Antibody substitutions against PqqD

The target was coenzyme PQQ synthesis protein D (PqqD) from Prevotellaceae, possibly a single domain of it: MKLNYEFSIQEVADKFVAVAKNTETETVEQVFNLNESGAVILKALQEGKDVPAIVSLLLSQYDVEPQEAEDEVNAFVNMLKVNGLCE

The starting antibody Fv, numbered sequentially along each chain, was: VH: EVQLVESGPALVKPTQTLTLTCSFSGFSLSDDGAGESWIRQPPGKALEWLALIDESDSWEYITYSSSLKTRLTISKDTSKSQVVLTMTNMDPVDTATYYCARVLAVPGEVKIVFDLWGRGTLVTVSS VL: QPVLTQPPSASGTPGQRVTISCSGSSSNIGSTDVSWYQQVPGTAPKLLIYGKNKRASGVPDRFSGSKSATSASLAISGLQSEDEADYYCAARQIGSPEPLVFGGGTKLTVL

Backbone model:
């Protein structure tokens, strides 16, 4: 998984805000909202974890079914791809 | 059967605000990760992208056309299976057919496509 | 200043092979996949080609796509009268908030 931006994640009033910075121009290109699990997923992707590792991480932090965690991670990755945020 | 249907006024006067609704059906919750977009086409002219919303319990990602972003607002009401676009300060040059479309990501492949389109709704801006 | 440039028209006779070009740059066509959309007059666009030359569901195998670092091409072999339509290429422009940028469209006439 290759992210197309450098992301920073800031917690603001019970929400998380992701800021996508273009590494070539050093400009902020996108800003979007995340919940807590979305922030965990994005942070883990940026640390280089693969989907199975992120699923395991979610299962360790949340009381969710394995398939539900896998679906969430895959959907998050698809959202990144659809919006050109990763390859 | 998956469908997108646009609804809104056929005629709008200059300076008024346009509100368009895209209603979608036949989508399963297992199809999460798809976004919704608005694209317009003035009569006899090319397609012009307007806005995108990709929203779930975990994220909200919204983008607008750079030239029109001060006039556009897009939102999604998952309880009604609807996406709503508003466009302020309408002008005769905004006369177009307005389409809503689904944005598809296929697992295992990096691609951005509009895989499903509504039939479109013609909005005429005239006094 | 269109980001993706297409010829405004193209033509062919039934049975021929025609190509429709799409010219861009390394920051769009060279860096992302190109998709193609067909719009029959009076109807909504529909997806034809996406990804690495994949056809959307229901699209005949006589439609194919290819690209280089700065251009893309839609090929239609065995041209049929029902292929008369407008064709749009699309790609992502790096640095743009738009998910896809559309070309200006090519009107294909089947003679």
């Amino acid at each position: 998984m290759k992210l197309n931006y450098e992301f920073s994640i800031q917690e603001v009033a019970d929400k998380f805000v992701a800021v996508a910075k273009n590494t070539e121009t050093e400009t902020v290109e996108q800003v979007f909202n995340l919940n807590e699990s979305g922030a965990v997923i994005l942070k883990a992707l940026q640390e280089g974890k693969d989907v199975p590792a992120i699923v395991s991480l979610l299962l360790s932090q949340y009381d969710v079914e394995p398939q539900e965690a896998e679906d969430e991670v895959n959907a998050f990755v698809n959202m990144l791809k659809v919006n050109g945020l990763c390859e | 059967e998956v469908q997108l249907v646009e609804s809104g006024p056929a005629l709008v006067k200059p300076t008024q605000t346009l509100t368009l609704t895209c209603s979608f059906s036949g989508f399963s919750l297992s199809d999460d990760g798809a976004g919704e977009s608005w694209i317009r086409q003035p009569p006899g002219k090319a397609l012009e992208w307007l806005a995108l919303i990709d929203e779930s319990d975990s994220w909200e990602y919204i983008t607008y056309s750079s030239s029109l972003k001060t006039r556009l607002t897009i939102s999604k009401d998952t309880s009604k299976s609807q996406v709503v676009l508003t466009m302020t300060n309408m002008d005769p040059v905004d006369t177009a057919t307005y389409y809503c479309a689904r944005v598809l990501a296929v697992p295992g492949e990096v691609k951005i496509v509009f895989d499903l389109w509504g039939r479109g709704t013609l909005v005429t801006v005239s006094s | 200043q269109p980001v993706l440039t297409q010829p405004p028209s193209a033509s062919g006779t039934p049975g021929q092979r025609v190509t429709i070009s799409c010219s861009g740059s390394s920051s769009n066509i060279g860096s992302t996949d190109v998709s193609w959309y067909q719009q029959v007059p009076g109807t909504a666009p529909k997806l034809l080609i996406y990804g690495k030359n994949k056809r959307a569901s229901g699209v005949p195998d006589r439609f194919s796509g290819s690209k280089s670092a700065t251009s893309a091409s839609l090929a239609i072999s065995g041209l049929q009268s029902e292929d008369e339509a407008d064709y749009y290429c699309a790609a992502r422009q790096i640095g743009s908030p738009e998910p896809l940028v559309f070309g200006g469209g090519t009107k294909l006439t089947v003679l």

All structures and binding effects described here were computed, and only experiments could confirm them.

The first trial combined heavy-chain W59->Y in CDR-H2 with heavy-chain E109->R in CDR-H3. The tryptophan had rested against target A75, F76 and M79, while the glutamate had no lasting contact. The pair came out far ahead in the prediction and became the parent sequence. Tyrosine kept the hydrophobic contacts and added a hydrogen bond to the backbone of target A75. Heavy-chain S56 and D57 gained bonds to target E72, although heavy-chain D54 and light-chain R92 lost contacts. Since R109 made no steady contact, tyrosine was the likelier contributor, but it was not tested alone.

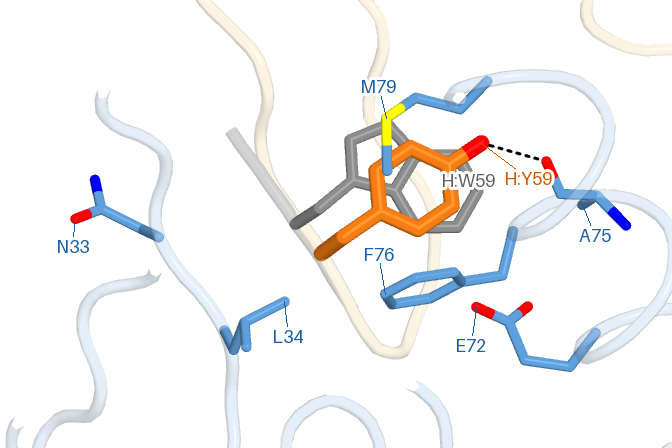
Heavy-chain W59->Y beside target A75, F76 and M79, with the old side chain gray, the new one orange and target residues blue. Throughout, dashed lines are the polar contacts of just the one model drawn; the discussion ignores those that don't recur across predictions.

Heavy-chain Y59->H was then paired with light-chain R92->F in CDR-L3, where the arginine was now hydrogen-bonded to the backbone of target N83. The variant ranked far worse and could not be placed reliably on the target. Histidine offers less hydrophobic surface than tyrosine, and a phenylalanine side chain cannot form arginine's hydrogen bonds, so either could have been responsible.

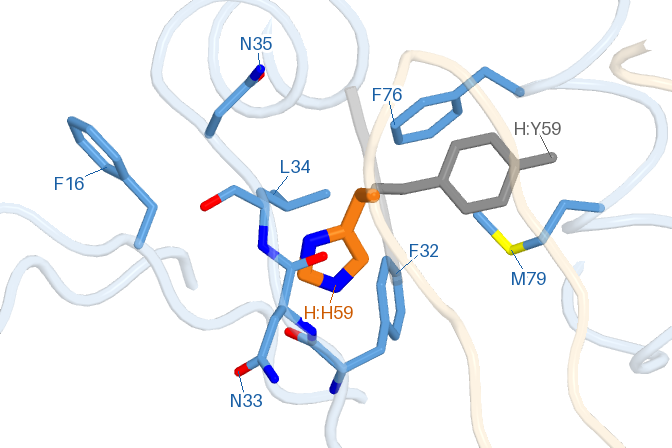
Heavy-chain Y59->H, laid onto the parent's pose, near target L34, F76 and M79.

Heavy-chain D57->N altered a CDR-H2 residue that made backbone hydrogen bonds with target N35 and E72 but held its negative charge near target E68 and E72. The prediction was essentially unchanged, and the parent kept aspartate. Asparagine preserved the bonds and removed the like-charge pairing, suggesting that this repulsion had cost little.

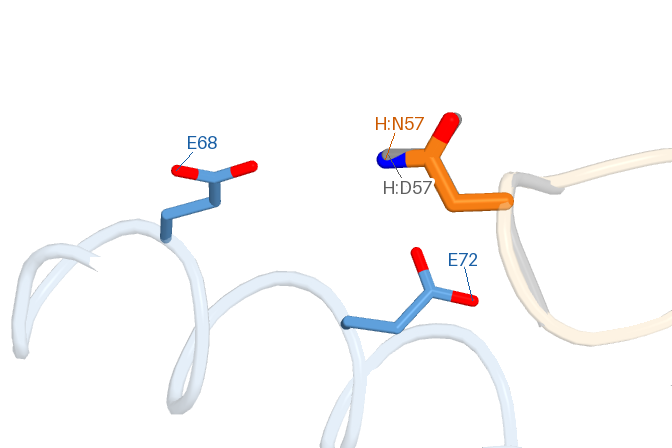
Heavy-chain D57->N beside target E68 and E72.

The next trial joined heavy-chain V103->I in CDR-H3 to light-chain G95->T in CDR-L3. The valine had only grazed target V82, and the glycine had no steady partner. This combination ranked worse. Isoleucine still only grazed V82 and threonine found no partner, so the contacts did not explain the decline.

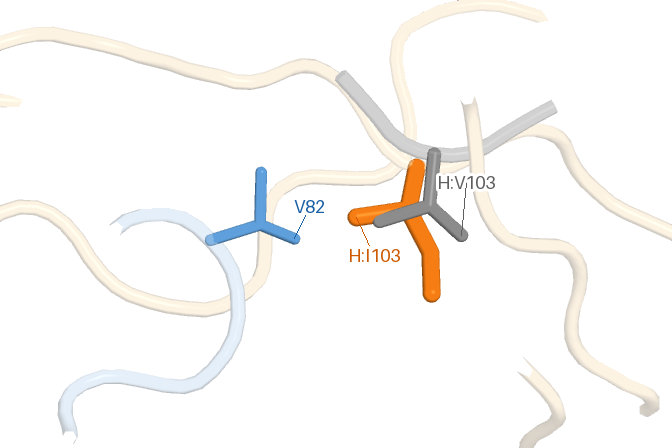
Heavy-chain V103->I beside target V82.

Heavy-chain G33->N in CDR-H1 came with heavy-chain A105->V in CDR-H3. The glycine had brushed target N78 and V82, and the alanine had leaned on V82. The variant fell behind in the prediction. Yet asparagine touched target A75 and hydrogen-bonded to N78, while valine reached both N78 and V82. The added contacts may have carried a cost in loop strain or lost hydration.

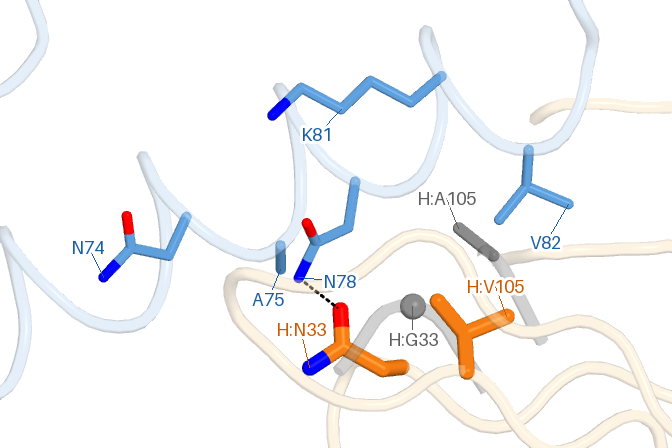
Heavy-chain G33->N and A105->V near target A75, N78 and V82.

Heavy-chain I112->P replaced a CDR-H3 residue lying against target V82. It ranked better and was carried forward. Proline maintained that contact, while heavy-chain Y61 lost its packing against target Q30. With no contact gained, one plausible explanation was that the proline ring steadied the loop while still presenting a nonpolar surface.

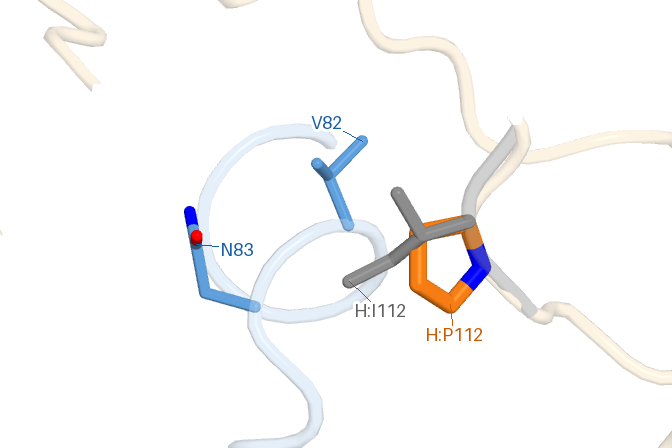
Heavy-chain I112->P beside target V82 and N83.

Heavy-chain S56->P in CDR-H2 was tried with light-chain P97->Y in CDR-L3. The serine had hydrogen-bonded to target E72, and the proline had skimmed target Q30. The prediction put the variant far behind, with no dependable binding geometry. Proline has neither a hydroxyl nor a backbone NH to offer E72, though reshaping of the light-chain loop could also have been to blame.

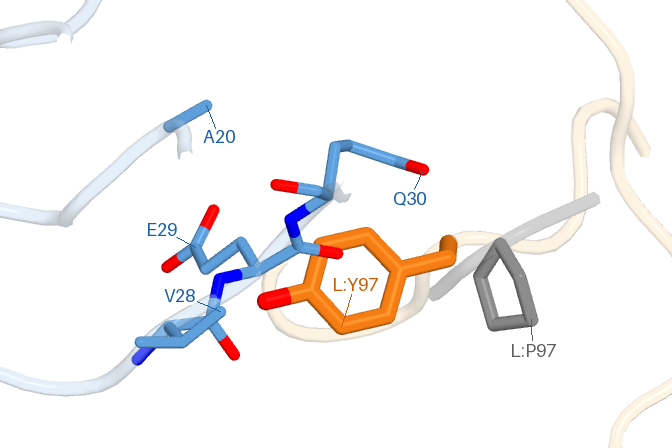
Light-chain P97->Y, laid onto the parent's pose, near target E29 and Q30.

Heavy-chain V103->L was combined with light-chain E98->Q in CDR-L3. By this stage the valine sat against target V82, whereas the glutamate had no persistent contact. The pair ranked better, and both entered the parent sequence. Leucine also met V82, and glutamine stayed free of the target. A better leucine fit or the removal of a negative charge near an acidic target might have helped, but the two could not be separated.

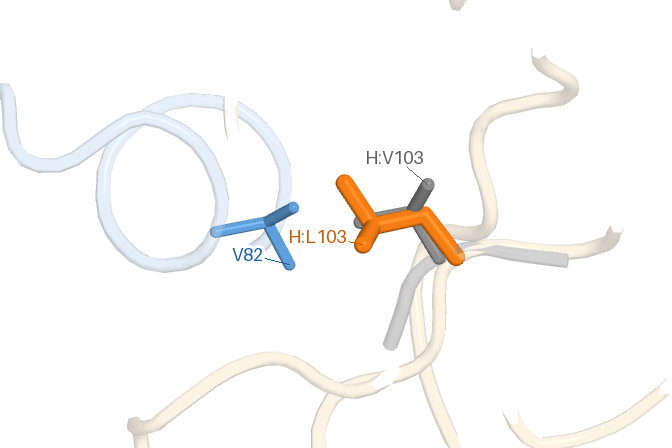
Heavy-chain V103->L beside target V82.

Light-chain G95->I was tested alone, at a glycine now making glancing contact with target Y5 and E29. It came out far behind in the prediction. Isoleucine lay against Y5 and made a backbone hydrogen bond with it, and heavy-chain A105 gained contact with target V82. These gains did not account for the result, which suggested that the loop needed glycine's small size or backbone freedom.

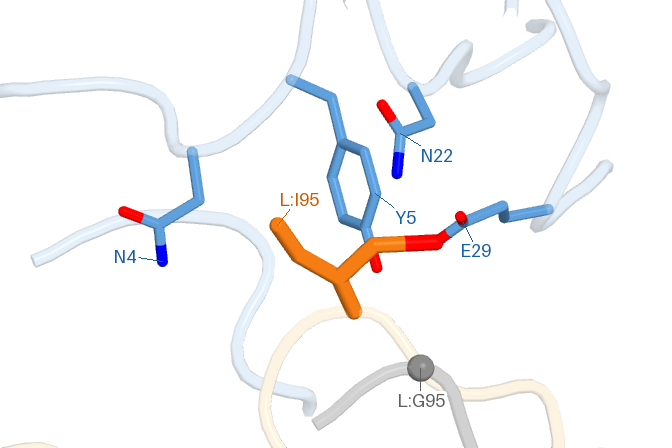
Light-chain G95->I near target Y5 and E29.

Light-chain G95->L replaced the same glycine beside target Y5 and E29. This too ranked far worse. Leucine made a backbone bond with Y5 and touched both Y5 and target N22, while light-chain S96 gained a backbone bond with E29. Because leucine branches farther from the backbone than isoleucine, the difficulty probably went beyond one side-chain shape.

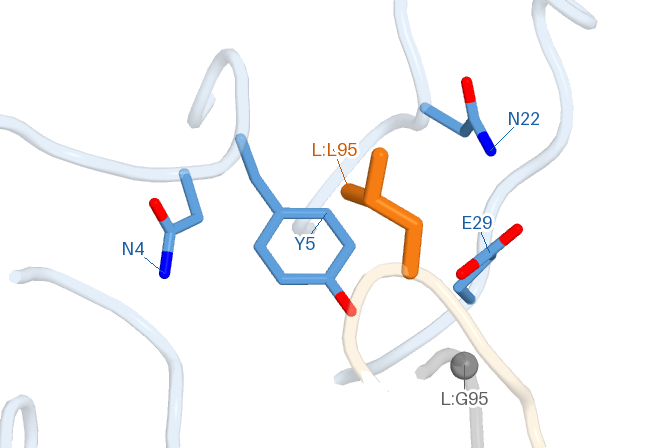
Light-chain G95->L near target Y5, N22 and E29.

Heavy-chain D54->E and S58->R changed CDR-H2 together. The aspartate had contacted target M79. The serine had paired backbones with target N35 and nestled against target E72, hydrogen-bonding to it through both backbone and side chain. The variant ranked far worse, and its placement was uncertain. Although arginine complements E72 in charge, it may have been too large for this closely fitted position; the glutamate could also have contributed.

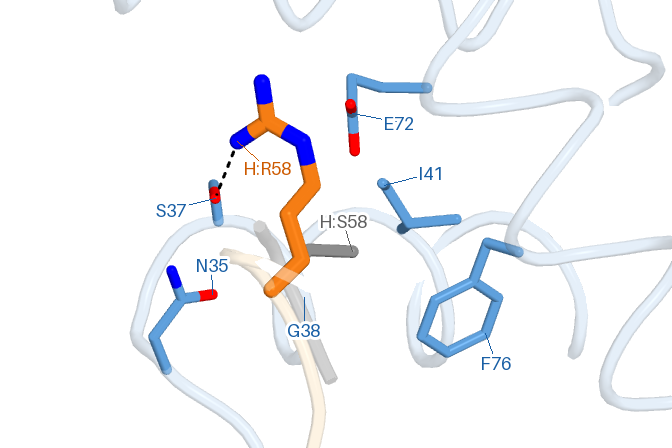
Heavy-chain S58->R among target N35, S37, G38 and E72.

Heavy-chain D54->E was next paired with light-chain G95->A, replacing the aspartate against target M79 and the glycine near target Y5 and E29. The result was a worse ranking. Glutamate exchanged the M79 contact for a hydrogen bond to target N83, light-chain R92 lost its hold on N83, and alanine merely brushed target G84. The decline fitted a preference for glycine, though the rearrangement around N83 was another possible cause.

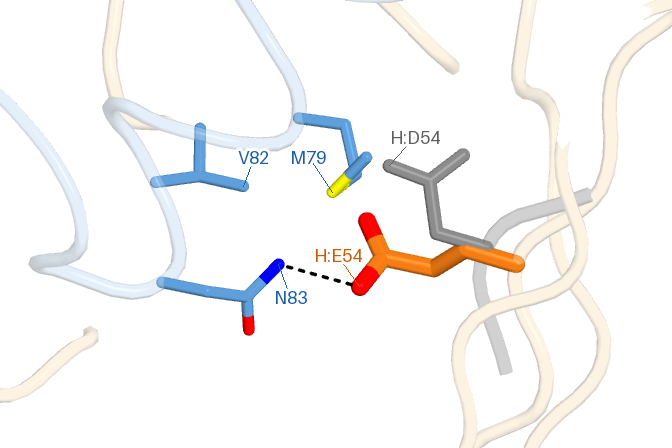
Heavy-chain D54->E near target M79, V82 and N83.

Heavy-chain Y59->G accompanied light-chain S96->T in CDR-L3. The tyrosine had covered target A75, F76 and M79 and bonded to the A75 backbone, while the serine had only skimmed target Q30. The pair finished far behind in the prediction, without a credible pose. Loss of the aromatic side chain was the likelier cause, consistent with the histidine trial, although both trials included a second substitution.

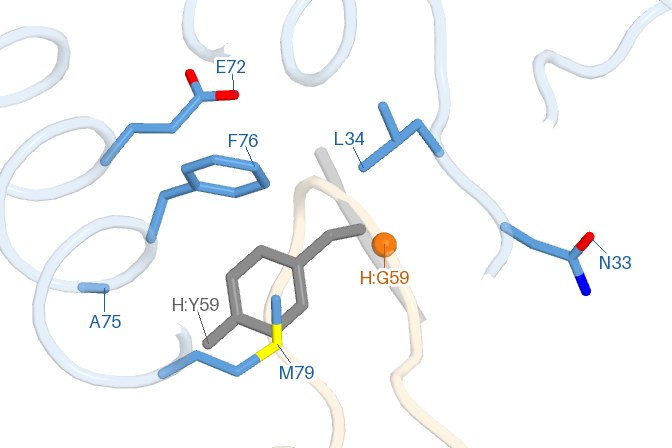
Heavy-chain Y59->G near target A75, F76 and M79.

Heavy-chain S58->D, on its own, replaced the serine bonded to target N35 and E72. It ranked far worse. Aspartate kept the backbone pairing and formed hydrogen bonds to target N35 and S37, and heavy-chain D54 bonded to target N83. However, the new carboxylate lay against E72, and heavy-chain positions 56, 57 and 58 all lost their bonds to that residue. Charge repulsion probably broke up this network.

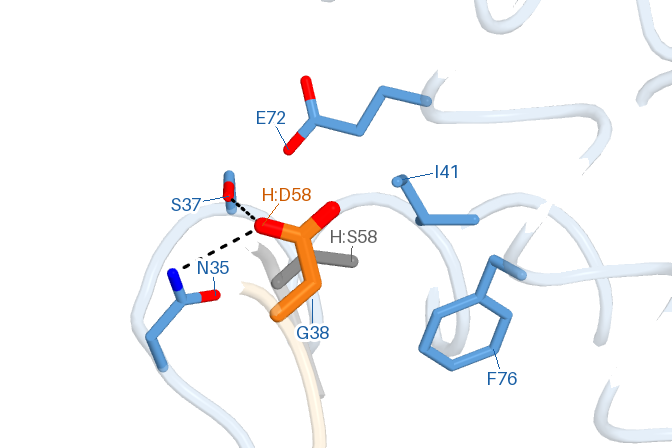
Heavy-chain S58->D among target N35, S37 and E72.

Heavy-chain Y61->L changed a CDR-H2 residue that hydrogen-bonded to target Q30 and lay against target F32, M79 and N83. The substitution came out behind in the prediction. Leucine touched all of these residues but could not make the hydrogen bond, suggesting that the site favored tyrosine's hydroxyl, its flat ring or both.

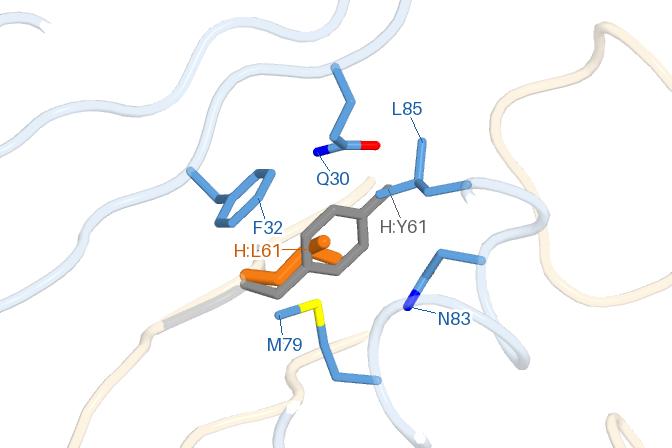
Heavy-chain Y61->L among target Q30, F32, M79 and N83.

Heavy-chain S58->D was also tried with light-chain P97->W, replacing the serine at target N35 and E72 and the proline that grazed target Q30. The combination ranked far worse. Tryptophan lay against target E29 and Q30 and bonded to the E29 backbone. Aspartate bonded to target S37 and touched G38, but again crowded E72 with like charge, and heavy-chain positions 57 and 58 lost their bonds to it. The new light-chain contacts evidently did not rescue the aspartate.

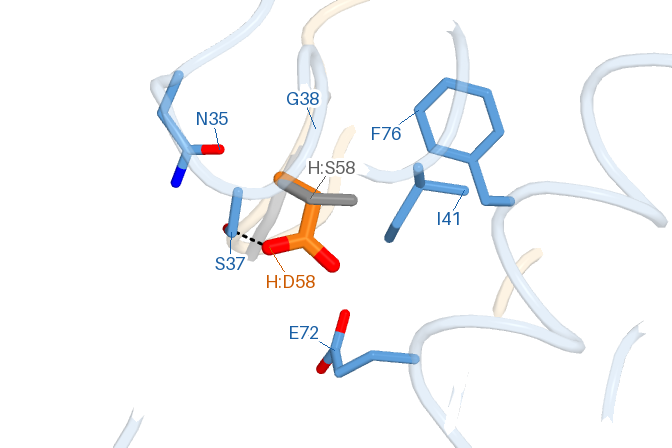
Heavy-chain S58->D near target S37, G38 and E72.

Heavy-chain G33->R was paired with heavy-chain R109->D. The glycine had lightly touched target N78 and V82, and the arginine had no steady partner. The variant came out ahead in the prediction and became the parent sequence. Neither new residue made a lasting target contact, so the interface offered no explanation for the gain.

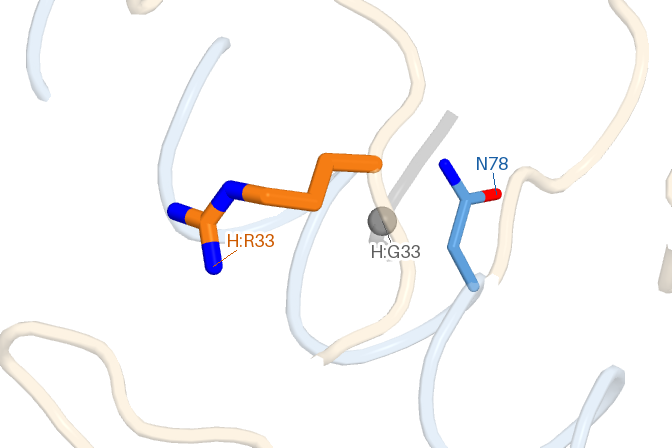
Heavy-chain G33->R near target N78.

This design was the best overall, ranking far better than the start with a confidently predicted interface. It carried heavy-chain G33->R, W59->Y, V103->L, E109->D (by way of arginine) and I112->P, together with light-chain E98->Q.

Its sequence was: VH: EVQLVESGPALVKPTQTLTLTCSFSGFSLSDDRAGESWIRQPPGKALEWLALIDESDSYEYITYSSSLKTRLTISKDTSKSQVVLTMTNMDPVDTATYYCARLLAVPGDVKPVFDLWGRGTLVTVSS VL: QPVLTQPPSASGTPGQRVTISCSGSSSNIGSTDVSWYQQVPGTAPKLLIYGKNKRASGVPDRFSGSKSATSASLAISGLQSEDEADYYCAARQIGSPQPLVFGGGTKLTVL

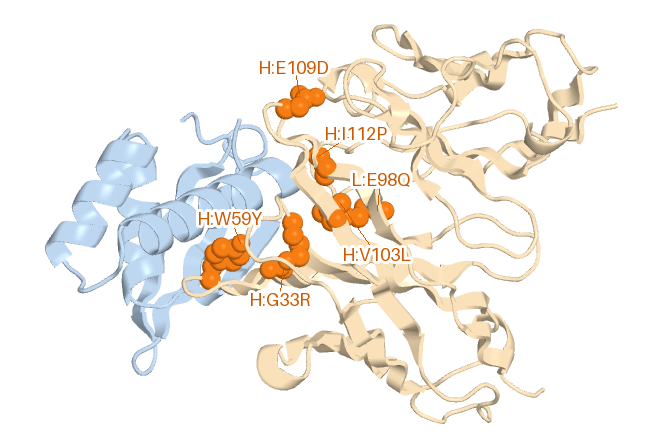
The final complex, with the target pale blue, the binder pale orange and side chains that differ from the start shown as orange spheres.

Against this target, the predictions favored an interface carried by CDR-H2. Heavy-chain S58 and E60 paired backbones with target N35 and N33, while heavy-chain S56, D57 and S58 hydrogen-bonded to target E72. Position 58 appeared to need a small, neutral hydrogen-bond donor, whereas position 57 accepted aspartate or asparagine. Tyrosine was favored at heavy-chain positions 59 and 61, where it combined a polar bond with a ring covering the patch around target F32, F76 and M79. In CDR-H3, nonpolar heavy-chain L103, V110 and P112 supplied supporting contacts with target K81 and V82, and light-chain R92 met target G84.

The predictions argued against a negative charge at heavy-chain position 58 and against giving up either tyrosine. Less certainly, they disfavored arginine at heavy-chain position 58 and proline at 56. They also favored keeping glycine at light-chain position 95, where every variant with a replacement ranked worse, even those that added contacts with the target.